A binder for this site had to suit two kinds of chemistry at once: β-strands that exposed nonpolar side chains and backbone hydrogen-bonding groups, and a border of charged and polar residues that are costly to take out of water without a partner. The target was the bacterial UPF0235 protein SAMN05660330_00324, and the binder was a nanobody. All structures and outcomes here came from computation, and none was measured.

Target sequence: MPYLQSCKNGGVILELHVQPKASRTQISGLYGERLKVAVGSPPVDGKANKEIVSFFAKLLGVSKKNVEVVSGHKSRQKVVAVAGVAETAVRAQVKESMSCAG

Starting nanobody: QVQLVESGGGLVQAGGSLRLSCAASGFTISGRHMHWYRQAPGKEREWVAAIIEILGGPHYADSVKGRFTISRDNAKNTVYLQMNSLKPEDTAVYYCNVAEPGNGGYGPEYWGQGTQVTVSS

Residues are numbered sequentially along each chain, without an antibody numbering scheme. At the start, the binder's CDR2 covered the target's Cys7, Ile13, Ala81 and Ala83. CDR1 met the target strand carrying Glu68, Val70 and Ser71, while CDR3 reached toward the target's Gly46, Asn49 and His73. At each step, a script edited the best binder so far, called the incumbent.

The first step changed leucine 55 to phenylalanine and histidine 59 to lysine in CDR2, and alanine 99 and glycine 104 to leucine in CDR3. Predicted affinity diminished, and the starting design stayed. Leu55 and His59 had shared the target's Cys7 and Ile13, whereas the other two positions had only grazed the target. A bulky ring or a charge might have suited that nonpolar patch poorly, but the variant could not be placed reliably, leaving the cause open.

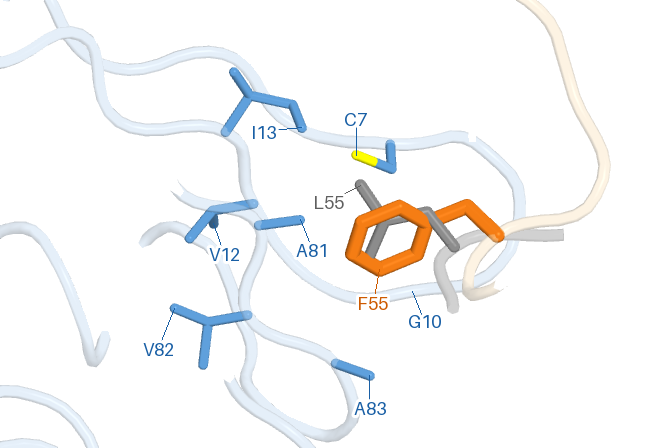
Leucine 55 to phenylalanine near the target's Cys7, Ile13, Ala81 and Ala83, with the old side chain gray, the new one orange and target residues blue. These views use one predicted model apiece and draw its polar contacts as dashes; the discussion ignores those that don't recur across predictions.

Following the edit of histidine 35 to tryptophan in CDR1, the modelled complex showed improved binding, and this variant became the incumbent. His35 had hydrogen-bonded to the backbone of the target's Val70 and rested against Ser71. Tryptophan, which also has a ring NH, preserved both interactions and spread over the target's Val70 and Val79. It probably helped by burying more nonpolar surface without giving up the bond. In the framework, the binder's Trp47 also gained a hydrogen bond to the target's Glu15.

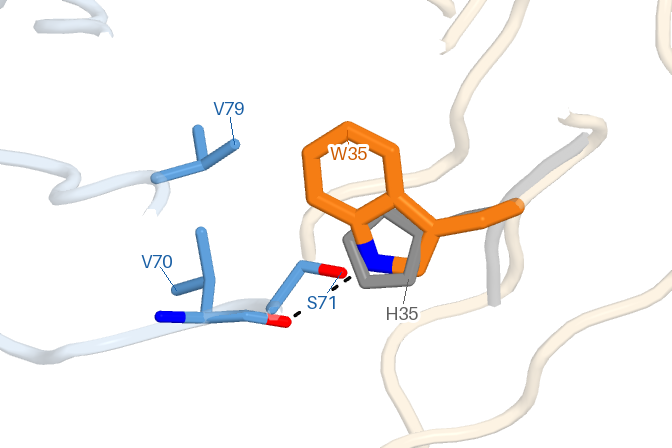
Histidine 35 to tryptophan beside the target's Val70, Ser71 and Val79.

The next variant combined leucine 55 to arginine with glycine 105 to threonine, tyrosine 106 to leucine and glycine 107 to tyrosine. It was expected to bind far less tightly than the incumbent and was dropped. Previously, the binder's Tyr106 had lain against the target's Gly46, and the Gly107 backbone had bonded to the target's His73. No dependable arrangement emerged for the variant. Charge in Leu55's nonpolar site and lost glycine flexibility in CDR3 were both plausible causes.

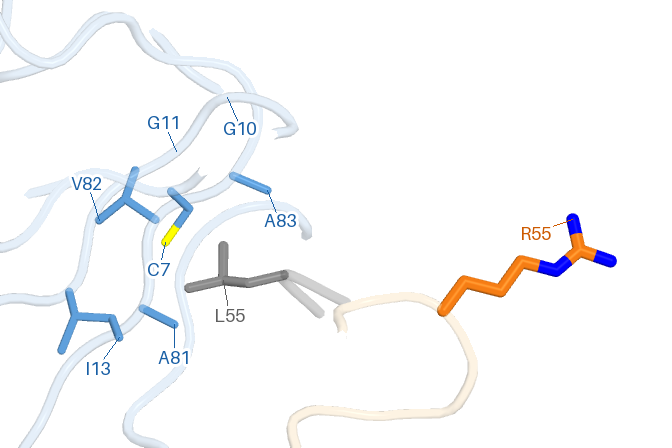
Leucine 55 to arginine, overlaid on the earlier design's pose, near the target's Cys7, Ile13, Ala81 and Ala83.

With glycine 107 to leucine alone, computed affinity rose, and the edit was kept. The leucine gave up glycine's backbone hydrogen bond to the target's His73 and only brushed that residue, so its own contacts did not explain the gain. Elsewhere in CDR3, Asn103 now lay against the target's Lys64 and bonded to its backbone, suggesting that the loop had settled differently.

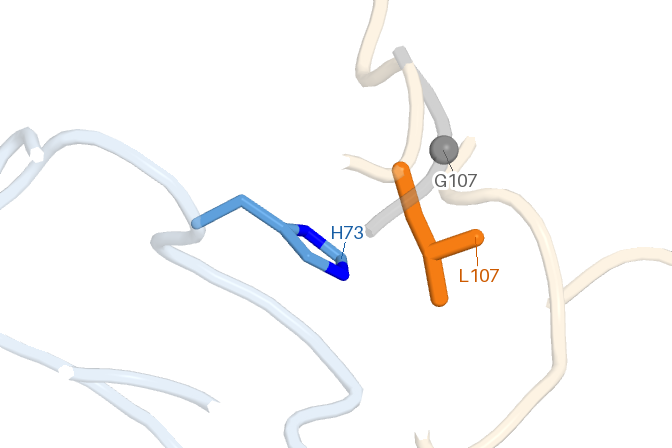
Glycine 107 to leucine beside the target's His73.

For isoleucine 54 to leucine, alanine 99 to valine, glycine 102 to proline and glycine 105 to serine together, predicted affinity fell steeply, and the incumbent stood. Leu54 traded the target's Glu68 for Asn66 and Ala83, while Val99 remained marginal. Proline, which lacks a backbone NH, lost Gly102's hydrogen bond to the target's Glu68, and Ser105 lost Gly105's bond to the target's Asn49. The binder's Asn103 also left the target's Lys64. A disturbed CDR3 backbone seemed likely, though no single edit could be blamed.

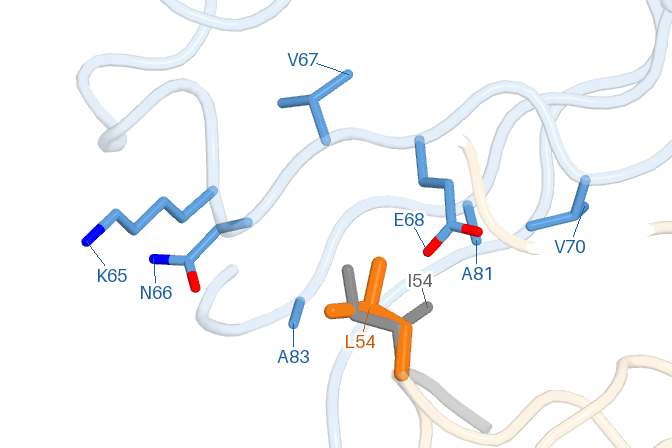
Isoleucine 54 to leucine near the target's Asn66, Glu68, Ala81 and Ala83.

Following histidine 33 to phenylalanine, asparagine 97 to glutamine and alanine 99 to glycine, modelled binding was severely impaired, and the set was discarded. His33 had hydrogen-bonded to the target's Glu68 while touching Val70, and the other two residues had made only glancing contact. Phenylalanine cannot supply that bond, which may have mattered, but the variant's position on the target was too uncertain to tell.

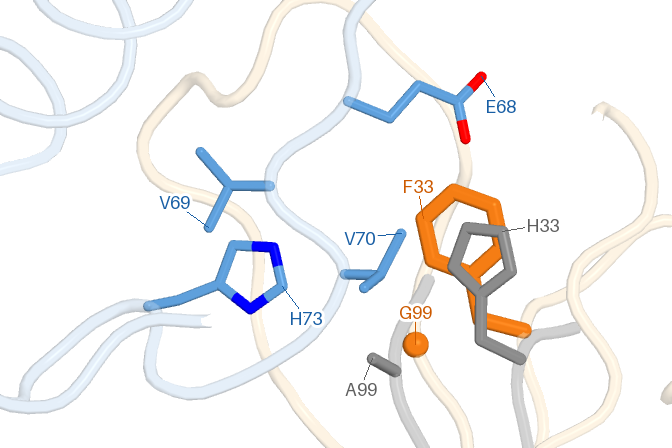
Histidine 33 to phenylalanine and alanine 99 to glycine near the target's Glu68, Val70 and His73.

Changing only glycine 105 to arginine gave a variant expected to bind less tightly, so it was not adopted. The backbone bond from position 105 to the target's Asn49 disappeared, and the arginine found no lasting partner. Its neighbor Tyr106 also lost hold of the target's Asp45 and Gly46. In this version of the loop, the long side chain apparently cost contacts without replacing them.

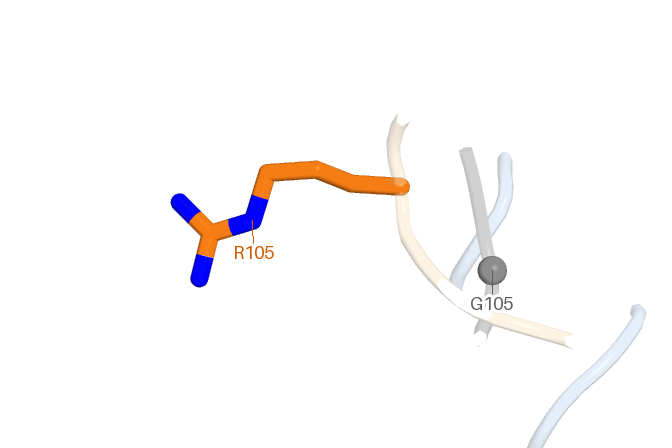
Glycine 105 to arginine, with the old binder overlaid on the new pose and no target residue close enough to draw.

When the binder carried tryptophan 35 back to histidine, its computed affinity dropped sharply, and tryptophan was retained. Histidine still bonded to the backbone of the target's Val70 but could not reach Val79, and the binder's Trp47 lost its bond to the target's Glu15. This reversal supported the inference that the larger ring contributed something the hydrogen bond alone could not.

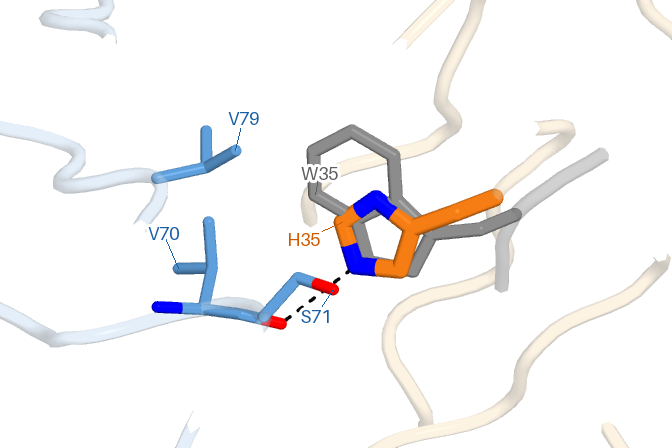
Tryptophan 35 to histidine beside the target's Val70, Ser71 and Val79.

With leucine 107 to histidine, predicted affinity diminished, and leucine stayed. The new ring sat more fully against the target's His73, and the binder's Glu109 gained a hydrogen bond there. However, the binder's Tyr106 lost its bond to the target's Asp45, and Asn103 lost its packing against the target's Lys64. A closer local fit may have come at the expense of the rest of the loop.

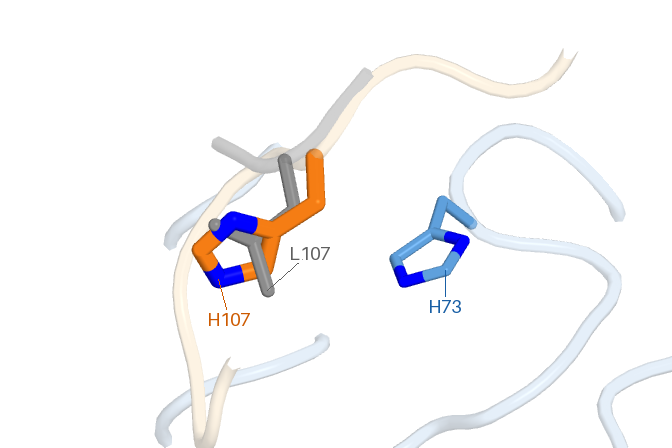
Leucine 107 to histidine beside the target's His73.

Following methionine 34 to leucine, isoleucine 54 to leucine, glycine 105 to arginine and proline 108 to asparagine, the complex showed improved binding in the model, and all four were carried forward. Position 34 stayed off the target, and Asn108 only skimmed its His73. Leu54 added the target's Asn66 and Ala83 to its existing contacts. This time Arg105 formed a salt bridge with the target's Asp45 and lay against Gly46, while the binder's Asn103 gained a bond to the backbone of the target's Val67. Removing the rigid proline might have let the arginine reach its partner, but that idea was never tested separately.

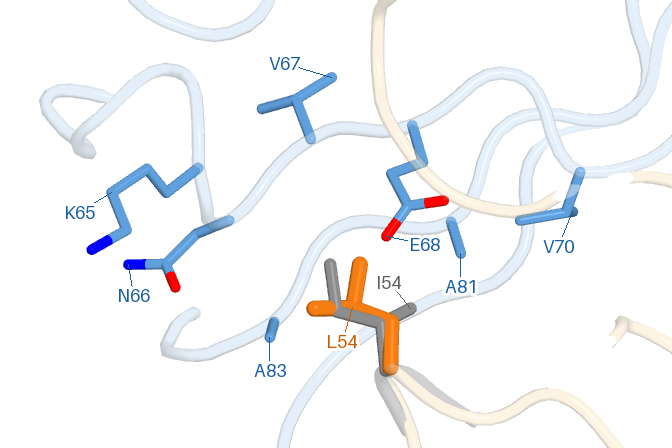
Isoleucine 54 to leucine among the target's Asn66, Glu68, Ala81 and Ala83.

The next step changed tryptophan 35 to histidine, and asparagine 103, arginine 105 and leucine 107 each to glycine. The variant was expected to bind much less tightly and was rejected. Gly105 and Gly107 recovered their backbone bonds to the target's Asn49 and His73. Lost, however, were the ring contact with the target's Val79, the salt bridge to its Asp45, and the bonds to its Lys64 and Val67 backbone. The recovered bonds seemed a poor exchange, although the edit at position 35 could have explained much of the decline.

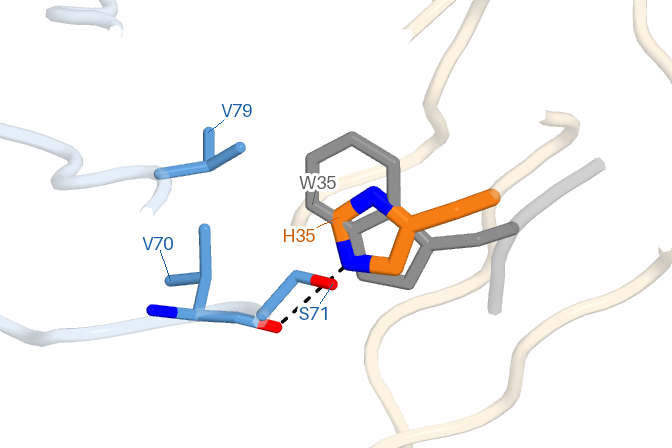
Tryptophan 35 to histidine near the target's Val70, Ser71 and Val79.

With leucine 55 to isoleucine, computed affinity held about steady, and the incumbent remained. Isoleucine covered the target's Ile13, Ala81 and Ala83 as leucine had and also reached Cys7, while the binder's Ala99 and Glu100 lost contact with the target's His73. The patch appeared to accept either aliphatic shape.

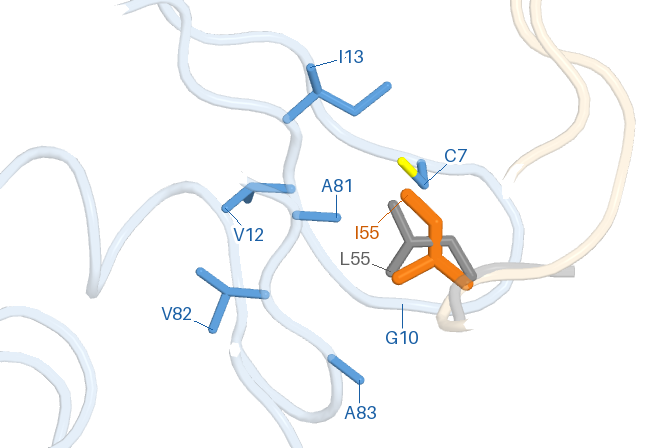
Leucine 55 to isoleucine among the target's Cys7, Ile13, Ala81 and Ala83.

For glutamate 100 to lysine in CDR3, predicted affinity was greatly diminished, and the edit was dropped. Glu100 had bonded to the target's His73 through its backbone, whereas lysine lost that bond and merely grazed the target's Glu68. The binder's Asn103 also lost its bond to the target's Lys64. Since the glutamate side chain had no steady target partner, the charge reversal probably acted indirectly, through loop shape or the nearby positive charges of the target.

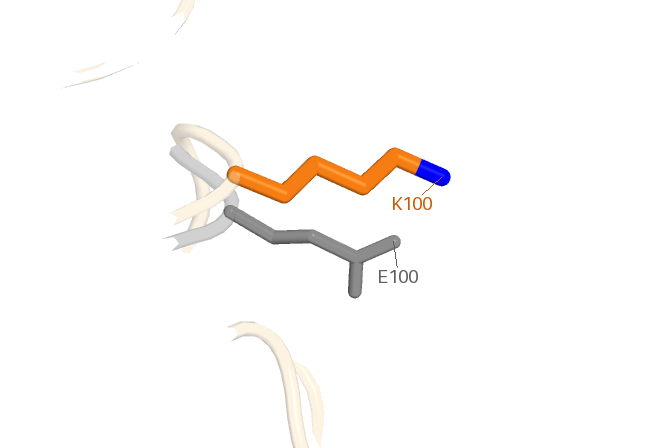
Glutamate 100 to lysine, with no target residue near enough to be shown.

Following glycine 104 to asparagine, modelled binding was essentially unchanged, and glycine stayed. It had only just reached the target's Lys50, and asparagine made no persistent contact. Although the binder's Tyr60 lost a backbone bond to the target's Gln5, this position seemed to have little stake in the interface.

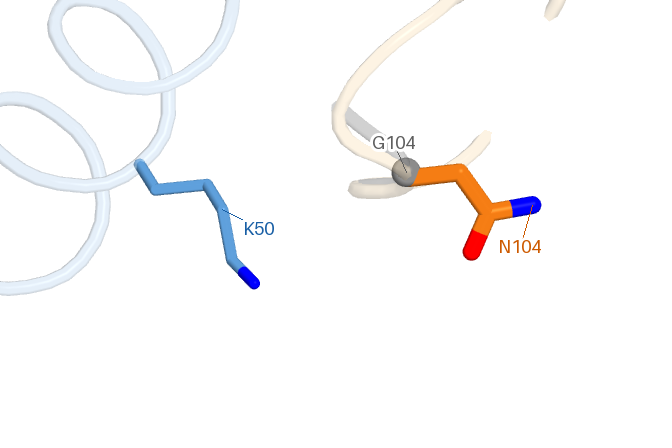
Glycine 104 to asparagine near the target's Lys50.

The leucine 107 to lysine variant was expected to bind about as well as the incumbent, which kept its place. Lysine maintained contact with the target's His73, formed a salt bridge with Glu68 and bonded to the Val69 backbone. Meanwhile, the binder's Ala99 and Glu100 lost their contacts with the target's His73. Those losses, along with the cost of taking charged groups out of water, may have cancelled the new bonds.

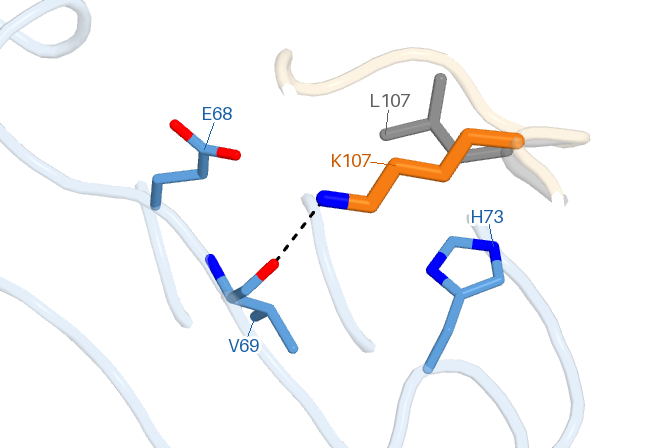
Leucine 107 to lysine near the target's Glu68, Val69 and His73.

When the binder carried glycine 102 to lysine, asparagine 103 to serine and arginine 105 to glutamine, computed affinity fell, and none was kept. Lys102 preserved the backbone bond to the target's Glu68. The shorter Ser103 lost the target's Val53, Lys64 and Val67, and the neutral Gln105 lost its Asp45 and Gly46. Those two released anchors offered the likeliest explanation.

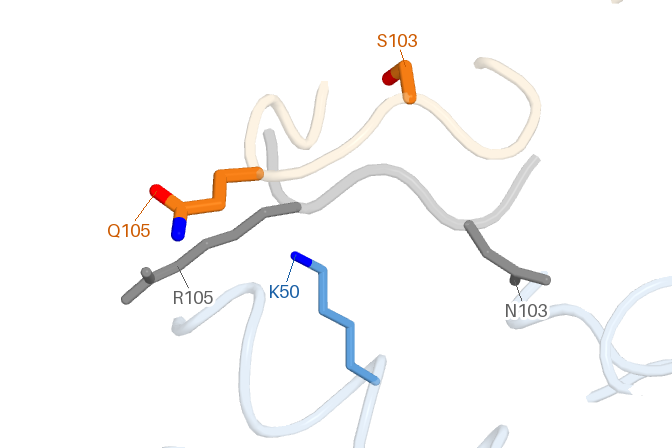
Asparagine 103 to serine and arginine 105 to glutamine near the target's Lys50, with the old binder overlaid on the new pose.

With histidine 59 to tryptophan, asparagine 97 to histidine and glycine 102 to arginine, predicted affinity declined steeply, leaving the incumbent in place. Trp59 extended beyond the target's Cys7 and Ile13 to Ser6, Gly11 and Val12. His97 gained a bond to the target's Ser71, and Arg102 kept the backbone bond to its Glu68. Yet the binder's Arg105 lost its salt bridge, and Asn103 lost its bond to the target's Lys64. The larger side chains had apparently gained local contact while unseating CDR3.

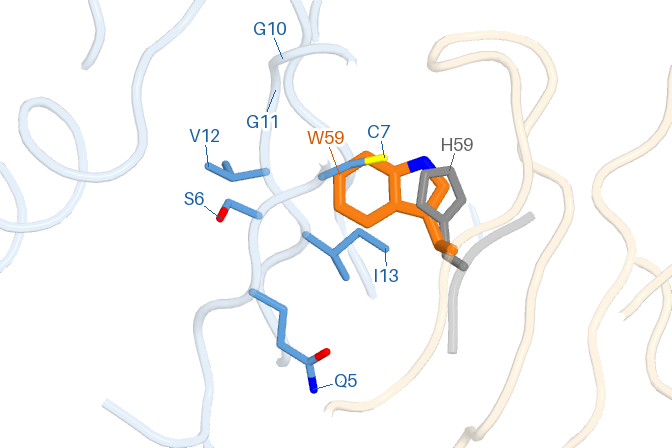
Histidine 59 to tryptophan near the target's Ser6, Cys7, Gly11, Val12 and Ile13.

Following arginine 32 to tyrosine in CDR1, glutamate 53 to valine in CDR2 and alanine 99 to valine, modelled binding improved, and this variant became the incumbent. Positions 32 and 53 had no steady target contact before or after. Where Ala99 had met only the target's His73, valine also reached Val70 and Ser71, and the binder's Asn97 took over from Glu109 in bonding to that serine. Better filling was a plausible reason, but valine had also appeared in an unsuccessful set, and removing the two charges might have contributed.

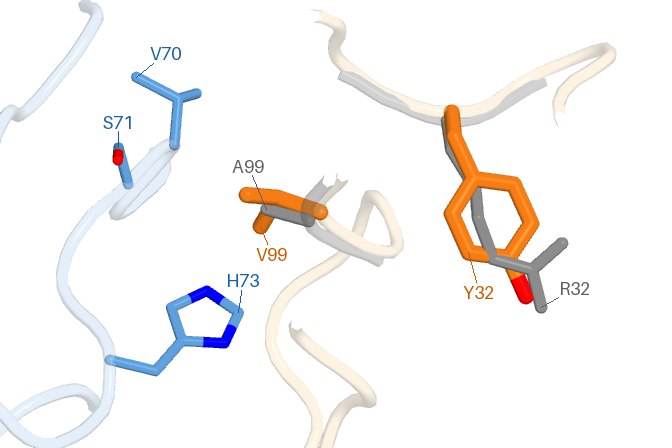
Alanine 99 to valine and arginine 32 to tyrosine, shown with the target's Val70, Ser71 and His73.

That design was the best overall, with a confidently modelled interface and far better predicted binding than the start. It carried the new residues Tyr32, Leu34, Trp35, Val53, Leu54, Val99, Arg105, Leu107 and Asn108.

Final nanobody: QVQLVESGGGLVQAGGSLRLSCAASGFTISGYHLWWYRQAPGKEREWVAAIIVLLGGPHYADSVKGRFTISRDNAKNTVYLQMNSLKPEDTAVYYCNVVEPGNGRYLNEYWGQGTQVTVSS

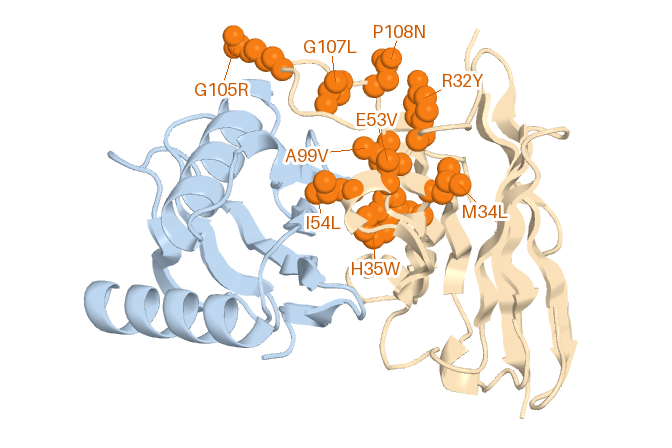
The whole final complex, with the target pale blue, the binder pale orange and side chains that differ from the start as orange spheres.

The predictions favored a binder that covered the target's nonpolar strand surface while satisfying its hydrogen-bonding groups. The clearest preference was for tryptophan at binder position 35, bonding to the backbone of the target's Val70 and reaching Val79. Around it, the binder's His33 and Gly102 backbone bonded to the target's Glu68, Tyr37 and Asn97 bonded to the target's Ser71, and Val99 filled the adjacent space. The target's Ile13, Ala81 and Ala83 suited aliphatic side chains in CDR2, with leucine or isoleucine serving at position 55.

In CDR3, the predictions favored Asn103 against the target's backbone, Glu100 left in place, leucine or lysine at 107, and Arg105 provided the loop let it reach the target's Asp45. They argued against histidine at 35 or 107 and lysine at 100. More tentatively, because the edits came in groups, they disfavored proline at 102, phenylalanine at 33, and aromatic or charged residues at 55. Above all, they discouraged adding a contact in one place at the cost of the CDR3 anchors already holding elsewhere.